Side-chain substitutions in a minibinder against a VapC family toxin

The starting design is a helical minibinder of 73 residues that lays its second and third helices against the target, a VapC family toxin of a type II toxin-antitoxin system from Plasticicumulans sp. All structures and outcomes described here come from computation rather than measurement.

Target sequence: MIVVDAGALAAVLFLEAGYEPTLARIGEAPLCAPTLLPYELTNIRIVKERRQPSLAAALALQFDAFLRLDIDYVTPFQPEVAALARRYAVTAYDAAYLWLALTRSLPLVTIDSRLHTAWQQATAPHPS

Starting design: MKTDEELYKEFMKVAEEFKELMKDVPPTNIEVVTFEAYAEYIRRSFRENGEVDREILEKLIKIFRRLAEKRRQ

Predicted starting complex, target first:
């Protein structure tokens, strides 16, 4: 099982340039995400439609495909999300993904460099 | 330079091979749902307009080749 963020999932579903490494990291693993994910993916679709209206029909089919994915959704615990956002200087939205990955000891698949850095810091050994 | 009809014939062959390759894979798999969504787009576009999007077809062929290589291992 892996935690996937909206950017990584969108890159694969919408076949964005450079999607291949992200798809390889996901593989056939079961997917896990915060309950925030569908809202973020909806927004990504709307932004893409505004930038290129001719893609609206294709994006609708890809979004229907997203709705068919078997994703294990988890409601984040907000006090711990807030603490993580503060500690690693990321948004609460990013911290929800970090929280889930840490709480369940799952790999995090993301293409966001700031979230990836926070994940590396949170999981790295820290000699004093 | 291939016509849209020639591209659609190529698409149909790839879609048939993909279906056979992935017959035992859950339909909720991310690679399956991604391929099927773009395949449906190609089918609709050809049926309605006689057109095949070359870039989308190339992406479907890439997905198929990657999966075929992966499943041999």
């Amino acid at each position: 099982m892996i935690v996937v963020d909206a950017g990584a999932l969108a890159a694969v579903l919408f076949l964005e340039a450079g999607y291949e490494p992200t798809l390889a990291r996901i593989g056939e693993a079961p997917l896990c995400a915060p309950t925030l994910l569908p809202y973020e993916l909806t927004n990504i679709r709307i932004v893409k439609e505004r930038r290129q209206p001719s893609l609206a029909a294709a994006l609708a089919l890809q979004f229907d495909a997203f709705l068919r994915l078997d994703i294990d959704y988890v409601t984040p615990f907000q006090p711990e999300v807030a603490a993580l956002a503060r500690r690693y200087a990321v948004t609460a939205y990013d911290a929800a993904y970090l929280w889930l990955a840490l709480t369940r000891s799952l790999p995090l698949v993301t293409i966001d460099s700031r979230l990836h850095t926070a994940w590396q810091q949170a999981t790295a050994p820290h000699p004093s | 330079m291939k016509t849209d009809e020639e591209l659609y014939k190529e698409f149909m062959k790839v879609a048939e091979e993909f279906k056979e390759l992935m017959k035992d894979v859950p339909p909720t798999n991310i690679e399956v749902v991604t391929f099927e969504a773009y395949a449906e787009y190609i089918r609709r576009s050809f049926r309605e307009n006689g057109e095949v999007d070359r870039e989308i077809l190339e992406k479907l062929i890439k997905i198929f080749r990657r999966l075929a290589e992966k499943r041999r291992q």

Along the binder's second helix, Ile30, Val33 and Thr34 meet a hydrophobic target surface that includes Val12, Leu15, Ala65 and Leu69, while Tyr38, Glu40 and Tyr41 lie around the target's Leu61 and Gln62. The third helix reaches the target's Leu15 and Leu23. Each mutant is built on, and compared with, the best design so far, called the working design.

Changing arginine 66 to leucine, in the third helix, is predicted to be neutral. Contact with the target's Leu23 gives way to contact with its Glu20, apparently an even exchange, and the arginine stays.

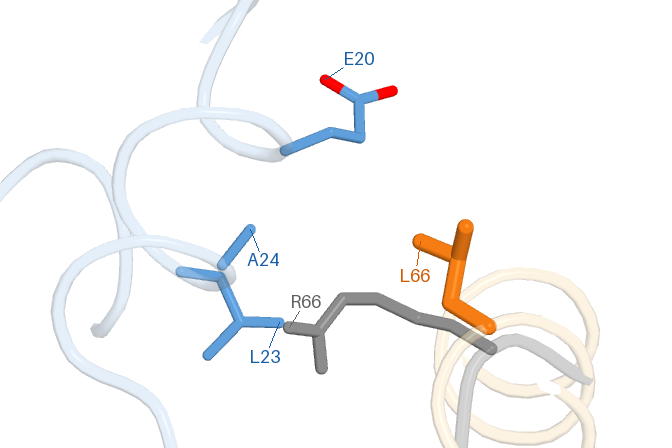
Arginine 66 (gray) to leucine (orange), with target residues Glu20, Leu23 and Ala24 (blue). In every panel, a dashed line is a polar contact in that particular model; only those that persist from model to model count as bonds in the text.

With valine 33 changed to leucine in the second helix, the modelled grip is far tighter. Leucine keeps the contacts with the target's Ala65 and Leu69 and adds Arg68, while the binder's backbone gains hydrogen bonds to the target's Gln62. The longer hydrophobic side chain probably fills this patch better. This mutant becomes the working design.

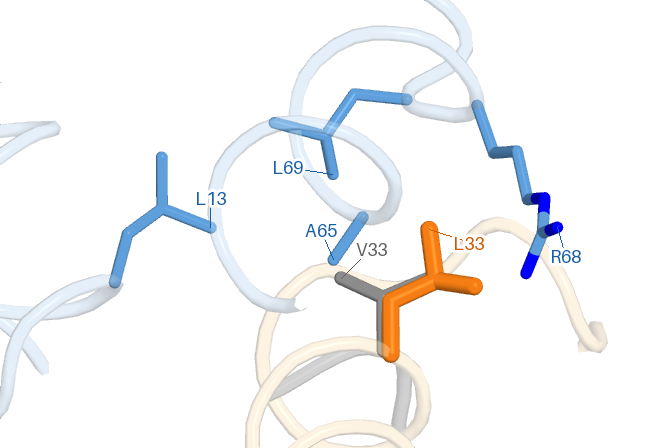
Valine 33 to leucine, with the target's Leu13, Ala65, Arg68 and Leu69.

Introduced into this new background, arginine 66 to leucine is a large setback for predicted binding. Arg66 now forms a salt bridge with the target's Glu20, which leucine can touch but cannot pair with by charge. That may explain why a previously neutral substitution is costly here.

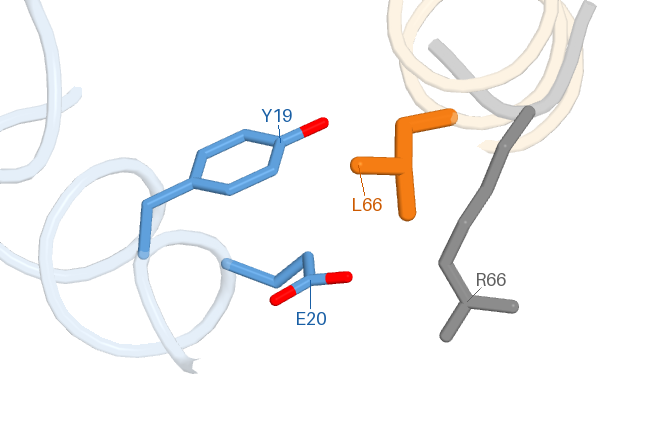
Arginine 66 to leucine, with the target's Tyr19 and Glu20.

Relative to the working design, asparagine 29 to threonine with leucine 67 to phenylalanine gives a much poorer predicted binder. Position 29, in a loop, remains marginal to the interface. In the third helix, Leu67 rests on the target's Leu23, whereas phenylalanine only grazes its Glu28. The binder's backbone also loses its hydrogen bonds to the target's Gln62, but neither substitution can be blamed alone.

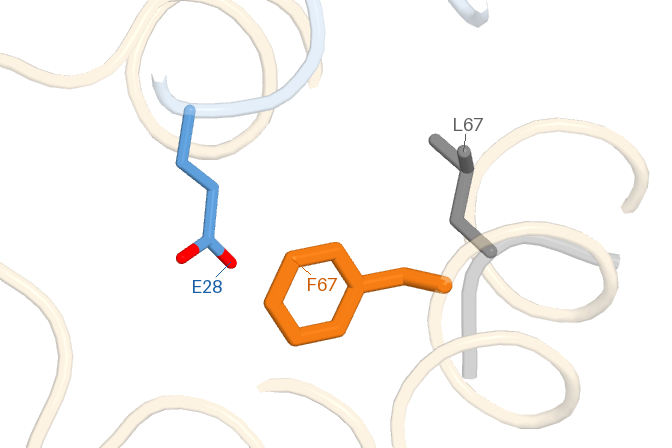
Leucine 67 to phenylalanine near the target's Glu28, with the old binder superimposed on the new pose.

After tyrosine 38 is changed to lysine in the second helix, the design is expected to bind far more loosely. Lysine still touches the target's Leu15, but the hydrogen bond to its Phe14 backbone and this position's contacts with its Gln62 disappear. A flexible, charged chain seems poorly suited to this uncharged site.

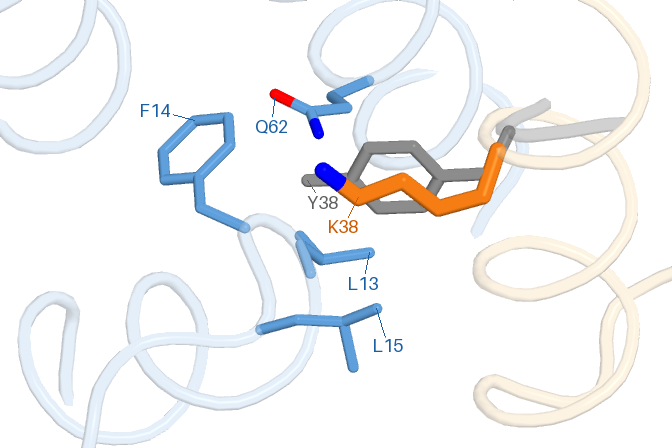
Tyrosine 38 to lysine, with the target's Leu13, Phe14, Leu15 and Gln62.

For asparagine 29 to phenylalanine, computed affinity is sharply down. Where asparagine only skims the target, the ring lies against the target's Glu28, and the binder's backbone loses its hydrogen bonds to the target's Gln62. Bulk in this loop may unseat the adjoining helix.

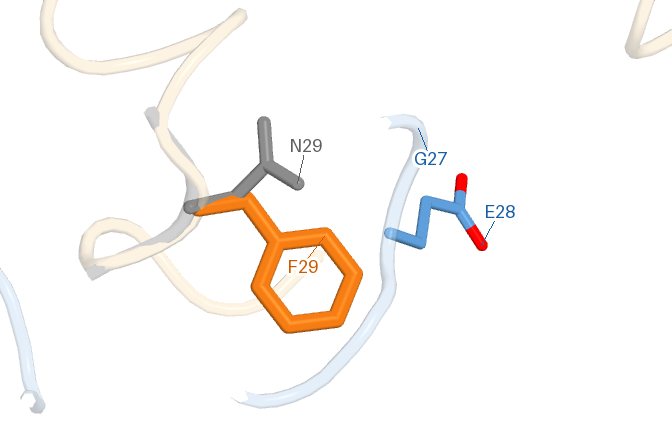
Asparagine 29 to phenylalanine, with the target's Gly27 and Glu28.

Glutamate 40 to serine with arginine 44 to glutamate amounts to a large predicted setback. In the working design's second helix, Glu40 rests on the target's Leu61 and Arg44 brushes it. The mutant cannot be placed reliably on the target, so contacts offer no explanation.

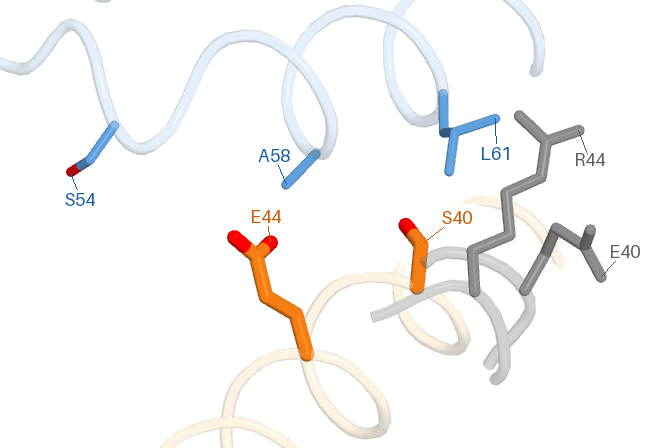
Glutamate 40 to serine and arginine 44 to glutamate, with the target's Ser54, Ala58 and Leu61.

The isoleucine 63 to threonine mutant has a far looser modelled grip. This third-helix isoleucine lies against the target's Leu15 and Tyr19, whereas threonine offers only a hydrogen bond to that tyrosine. The polar bond apparently fails to repay the lost hydrophobic packing.

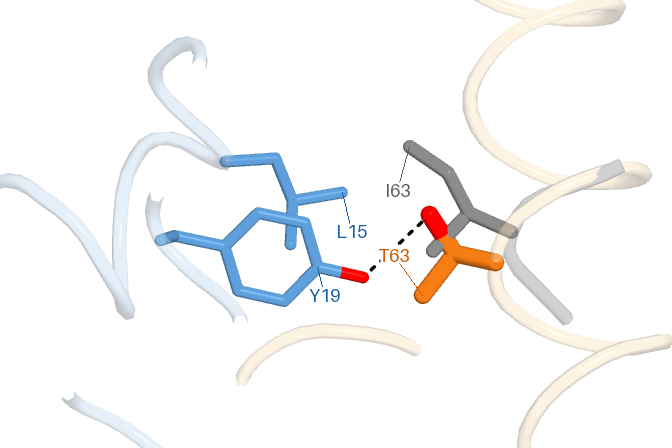
Isoleucine 63 to threonine, with the target's Leu15 and Tyr19.

Introduced into the working design, glutamate 40 to phenylalanine greatly weakens predicted binding. Both side chains contact the target's Leu61, so the ring gains no new partner. Meanwhile the binder's Ile30 leaves the target's Ile26, and a hydrogen bond to the target's Gln62 is lost, suggesting that the extra bulk shifts the helix.

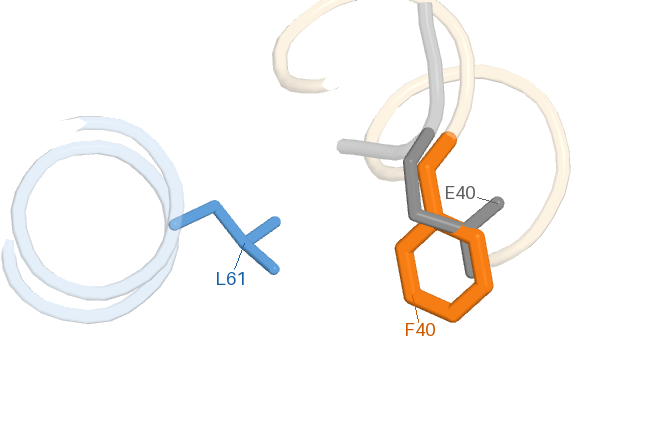
Glutamate 40 to phenylalanine, with the target's Leu61.

Compared with the working design, leucine 33 to glutamate makes a far poorer predicted binder. No trustworthy pose emerges. Leucine sits against the target's Ala65, Arg68 and Leu69, and burying a carboxylate there is probably costly despite the nearby arginine.

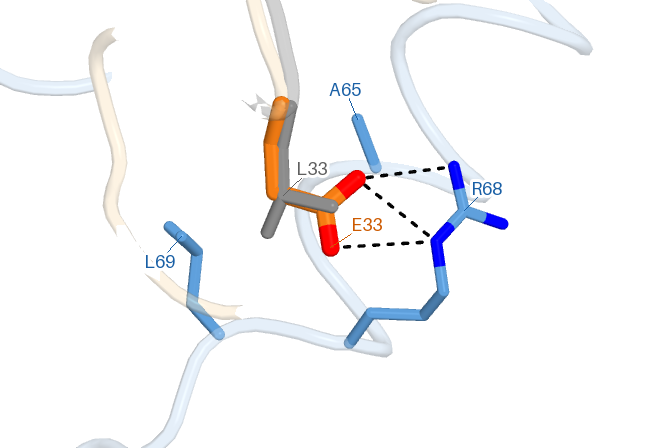
Leucine 33 to glutamate, with the target's Ala65, Arg68 and Leu69.

After leucine 33 is changed to methionine, binding is expected to be looser. Methionine touches the same target residues, so the contacts do not explain the loss. Leucine's branched, less flexible shape may simply fit better.

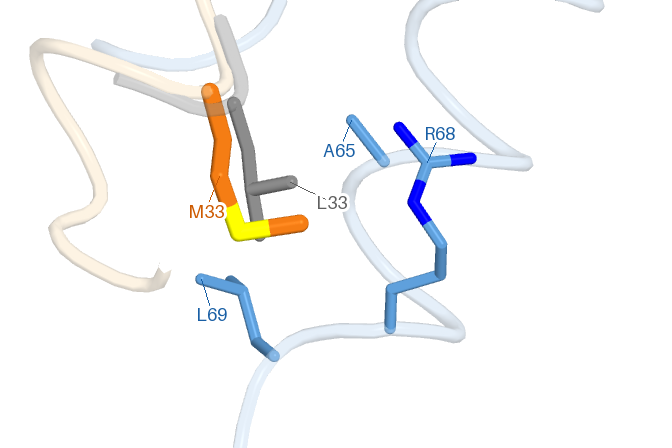
Leucine 33 to methionine, with the target's Ala65, Arg68 and Leu69.

For leucine 67 to valine, computed affinity falls steeply. The shorter side chain loses the target's Leu23 and finds no lasting partner, and the salt bridge from the binder's Arg66 to the target's Glu20 breaks. Leucine's particular shape appears to help seat the third helix in this design.

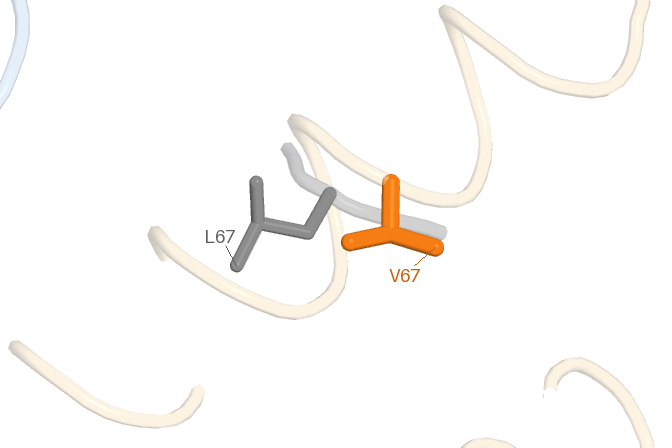
Leucine 67 to valine, with the old binder superimposed on the new pose and no target residue near enough to draw.

Changing tyrosine 38 to asparagine is a predicted improvement. Asparagine gives up the hydrogen bond to the target's Phe14 backbone, but stays on its Leu15 and makes a side-chain hydrogen bond to its Gln62. The binder's Lys59 also settles against the target's Leu15 and Tyr19, although Thr34 and Phe35 of the binder lose contacts. Since lysine at position 38 loses both hydrogen-bond partners, Gln62 seems the more important one. This mutant becomes the working design.

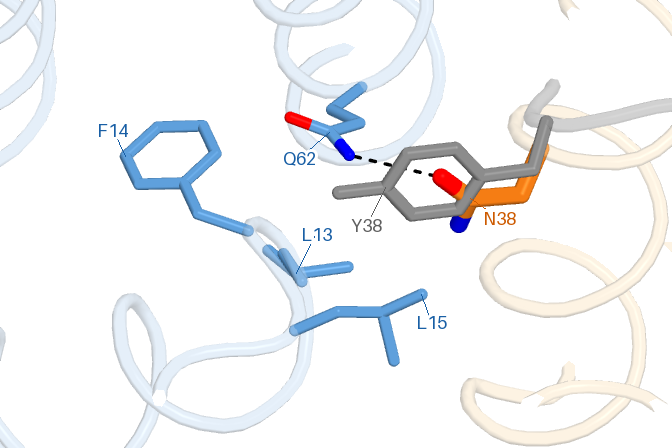
Tyrosine 38 to asparagine, with the target's Leu13, Phe14, Leu15 and Gln62.

With threonine 28 changed to histidine and arginine 44 to leucine, the modelled grip is looser. In the loop, histidine replaces a glancing contact with a hydrogen bond to the target's Arg68 backbone. However, position 44 loses the target's Leu61, the binder's Leu33 leaves the target's Ala65, and the binder's Arg71 loses its salt bridge to the target's Glu28. The two substitutions' effects cannot be separated.

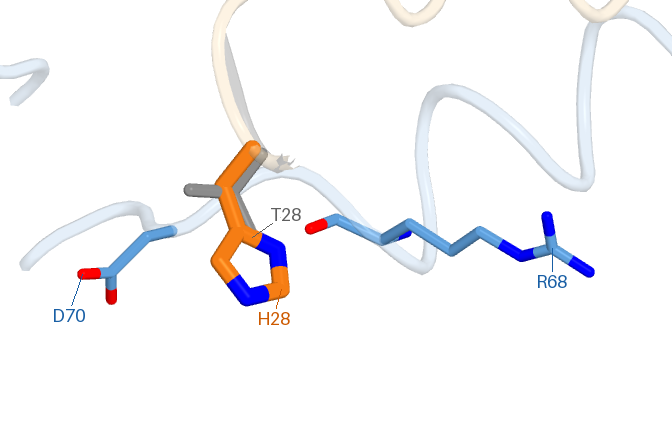
Threonine 28 to histidine, with the target's Arg68 and Asp70.

Introduced together into the third helix, lysine 62 to arginine and arginine 66 to leucine improve predicted binding. Position 62 only brushes the target's Tyr19 and Glu20, before and after. Arg66 by now has no salt bridge to lose and merely grazes the target's Ala24, against which leucine packs. That nonpolar contact may help, although neither substitution is tested alone in this background. Both are carried forward.

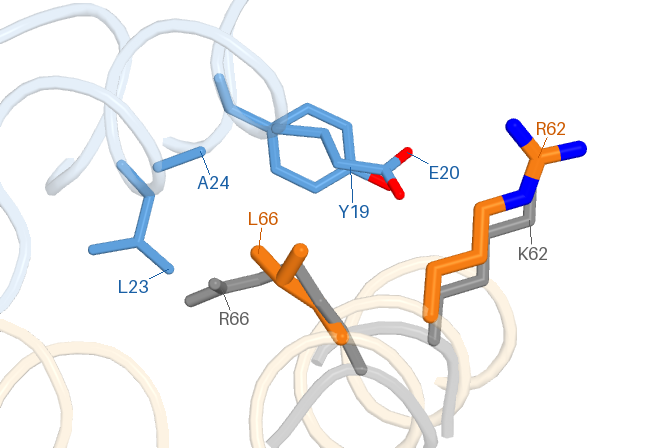
Lysine 62 to arginine and arginine 66 to leucine, with the target's Tyr19, Glu20, Leu23 and Ala24.

Relative to this working design, leucine 33 to glutamine yields a poorer predicted binder. Glutamine keeps the same target neighbours, and the binder's Arg62 even gains a salt bridge to the target's Glu20. The contacts alone do not account for the decline, which may reflect the cost of burying a polar amide.

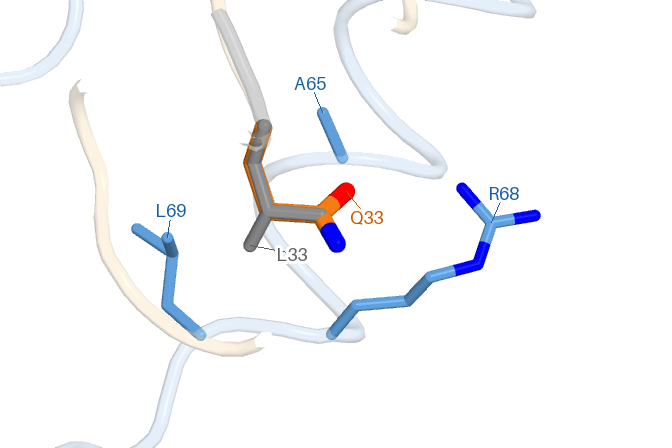
Leucine 33 to glutamine, with the target's Ala65, Arg68 and Leu69.

After glutamate 40 is changed to aspartate, the design is expected to bind about as before. The shorter side chain preserves both the charge and the contact with the target's Leu61. Glutamate is retained.

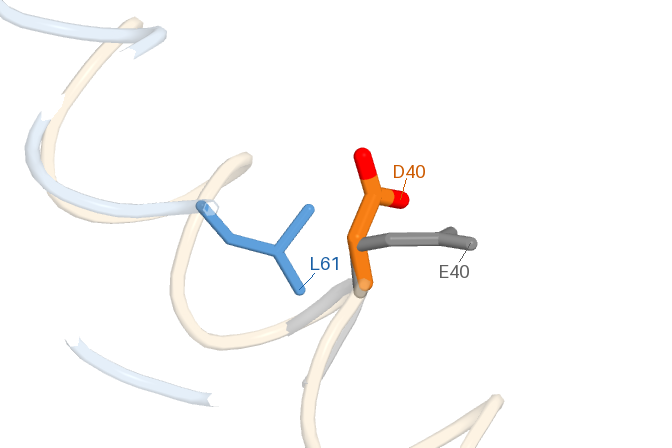
Glutamate 40 to aspartate, with the target's Leu61.

The best design overall carries Leu33, Asn38, Arg62 and Leu66. Its interface is modelled with confidence, and it is predicted to bind far better than the starting design.

Final design: MKTDEELYKEFMKVAEEFKELMKDVPPTNIEVLTFEANAEYIRRSFRENGEVDREILEKLIRIFRLLAEKRRQ

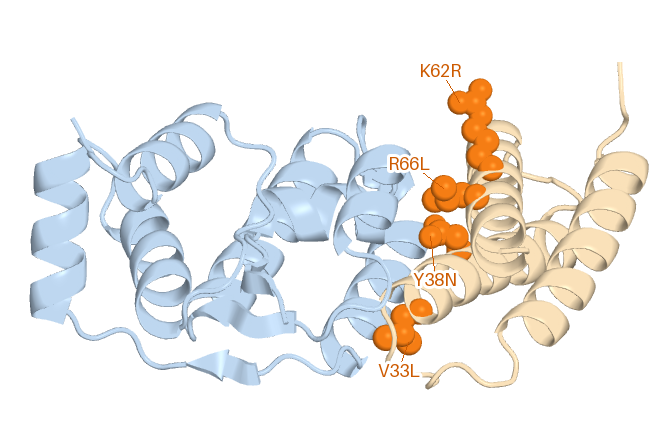
The final complex, with the target pale blue, the binder pale orange and the side chains that differ from the start as orange spheres.

The predictions favor a binder whose second helix covers the target's hydrophobic surface with closely fitted side chains. Ile30 lies on the target's Val12, Ile26 and Leu69, and position 33 does best with leucine, ahead of valine, methionine, glutamine and glutamate. Position 38 prefers asparagine, which hydrogen bonds to the target's Gln62. Around the target's Leu61, the binder keeps Tyr41 and Arg44 and accepts either acidic residue at position 40.

On the third helix, Lys59 holds the backbone of the target's Leu15, Arg71 pairs with the target's Glu28, and the predictions favor retaining hydrophobic Ile63 and Leu67, although the latter is not among the final contacts. Leucine at 66 is favored alongside Arg62, but not where it displaces a salt bridge. The models also argue against phenylalanine at 29 or 40, lysine at 38, polar side chains at 33, and trading hydrophobic packing at 63 for a hydrogen bond.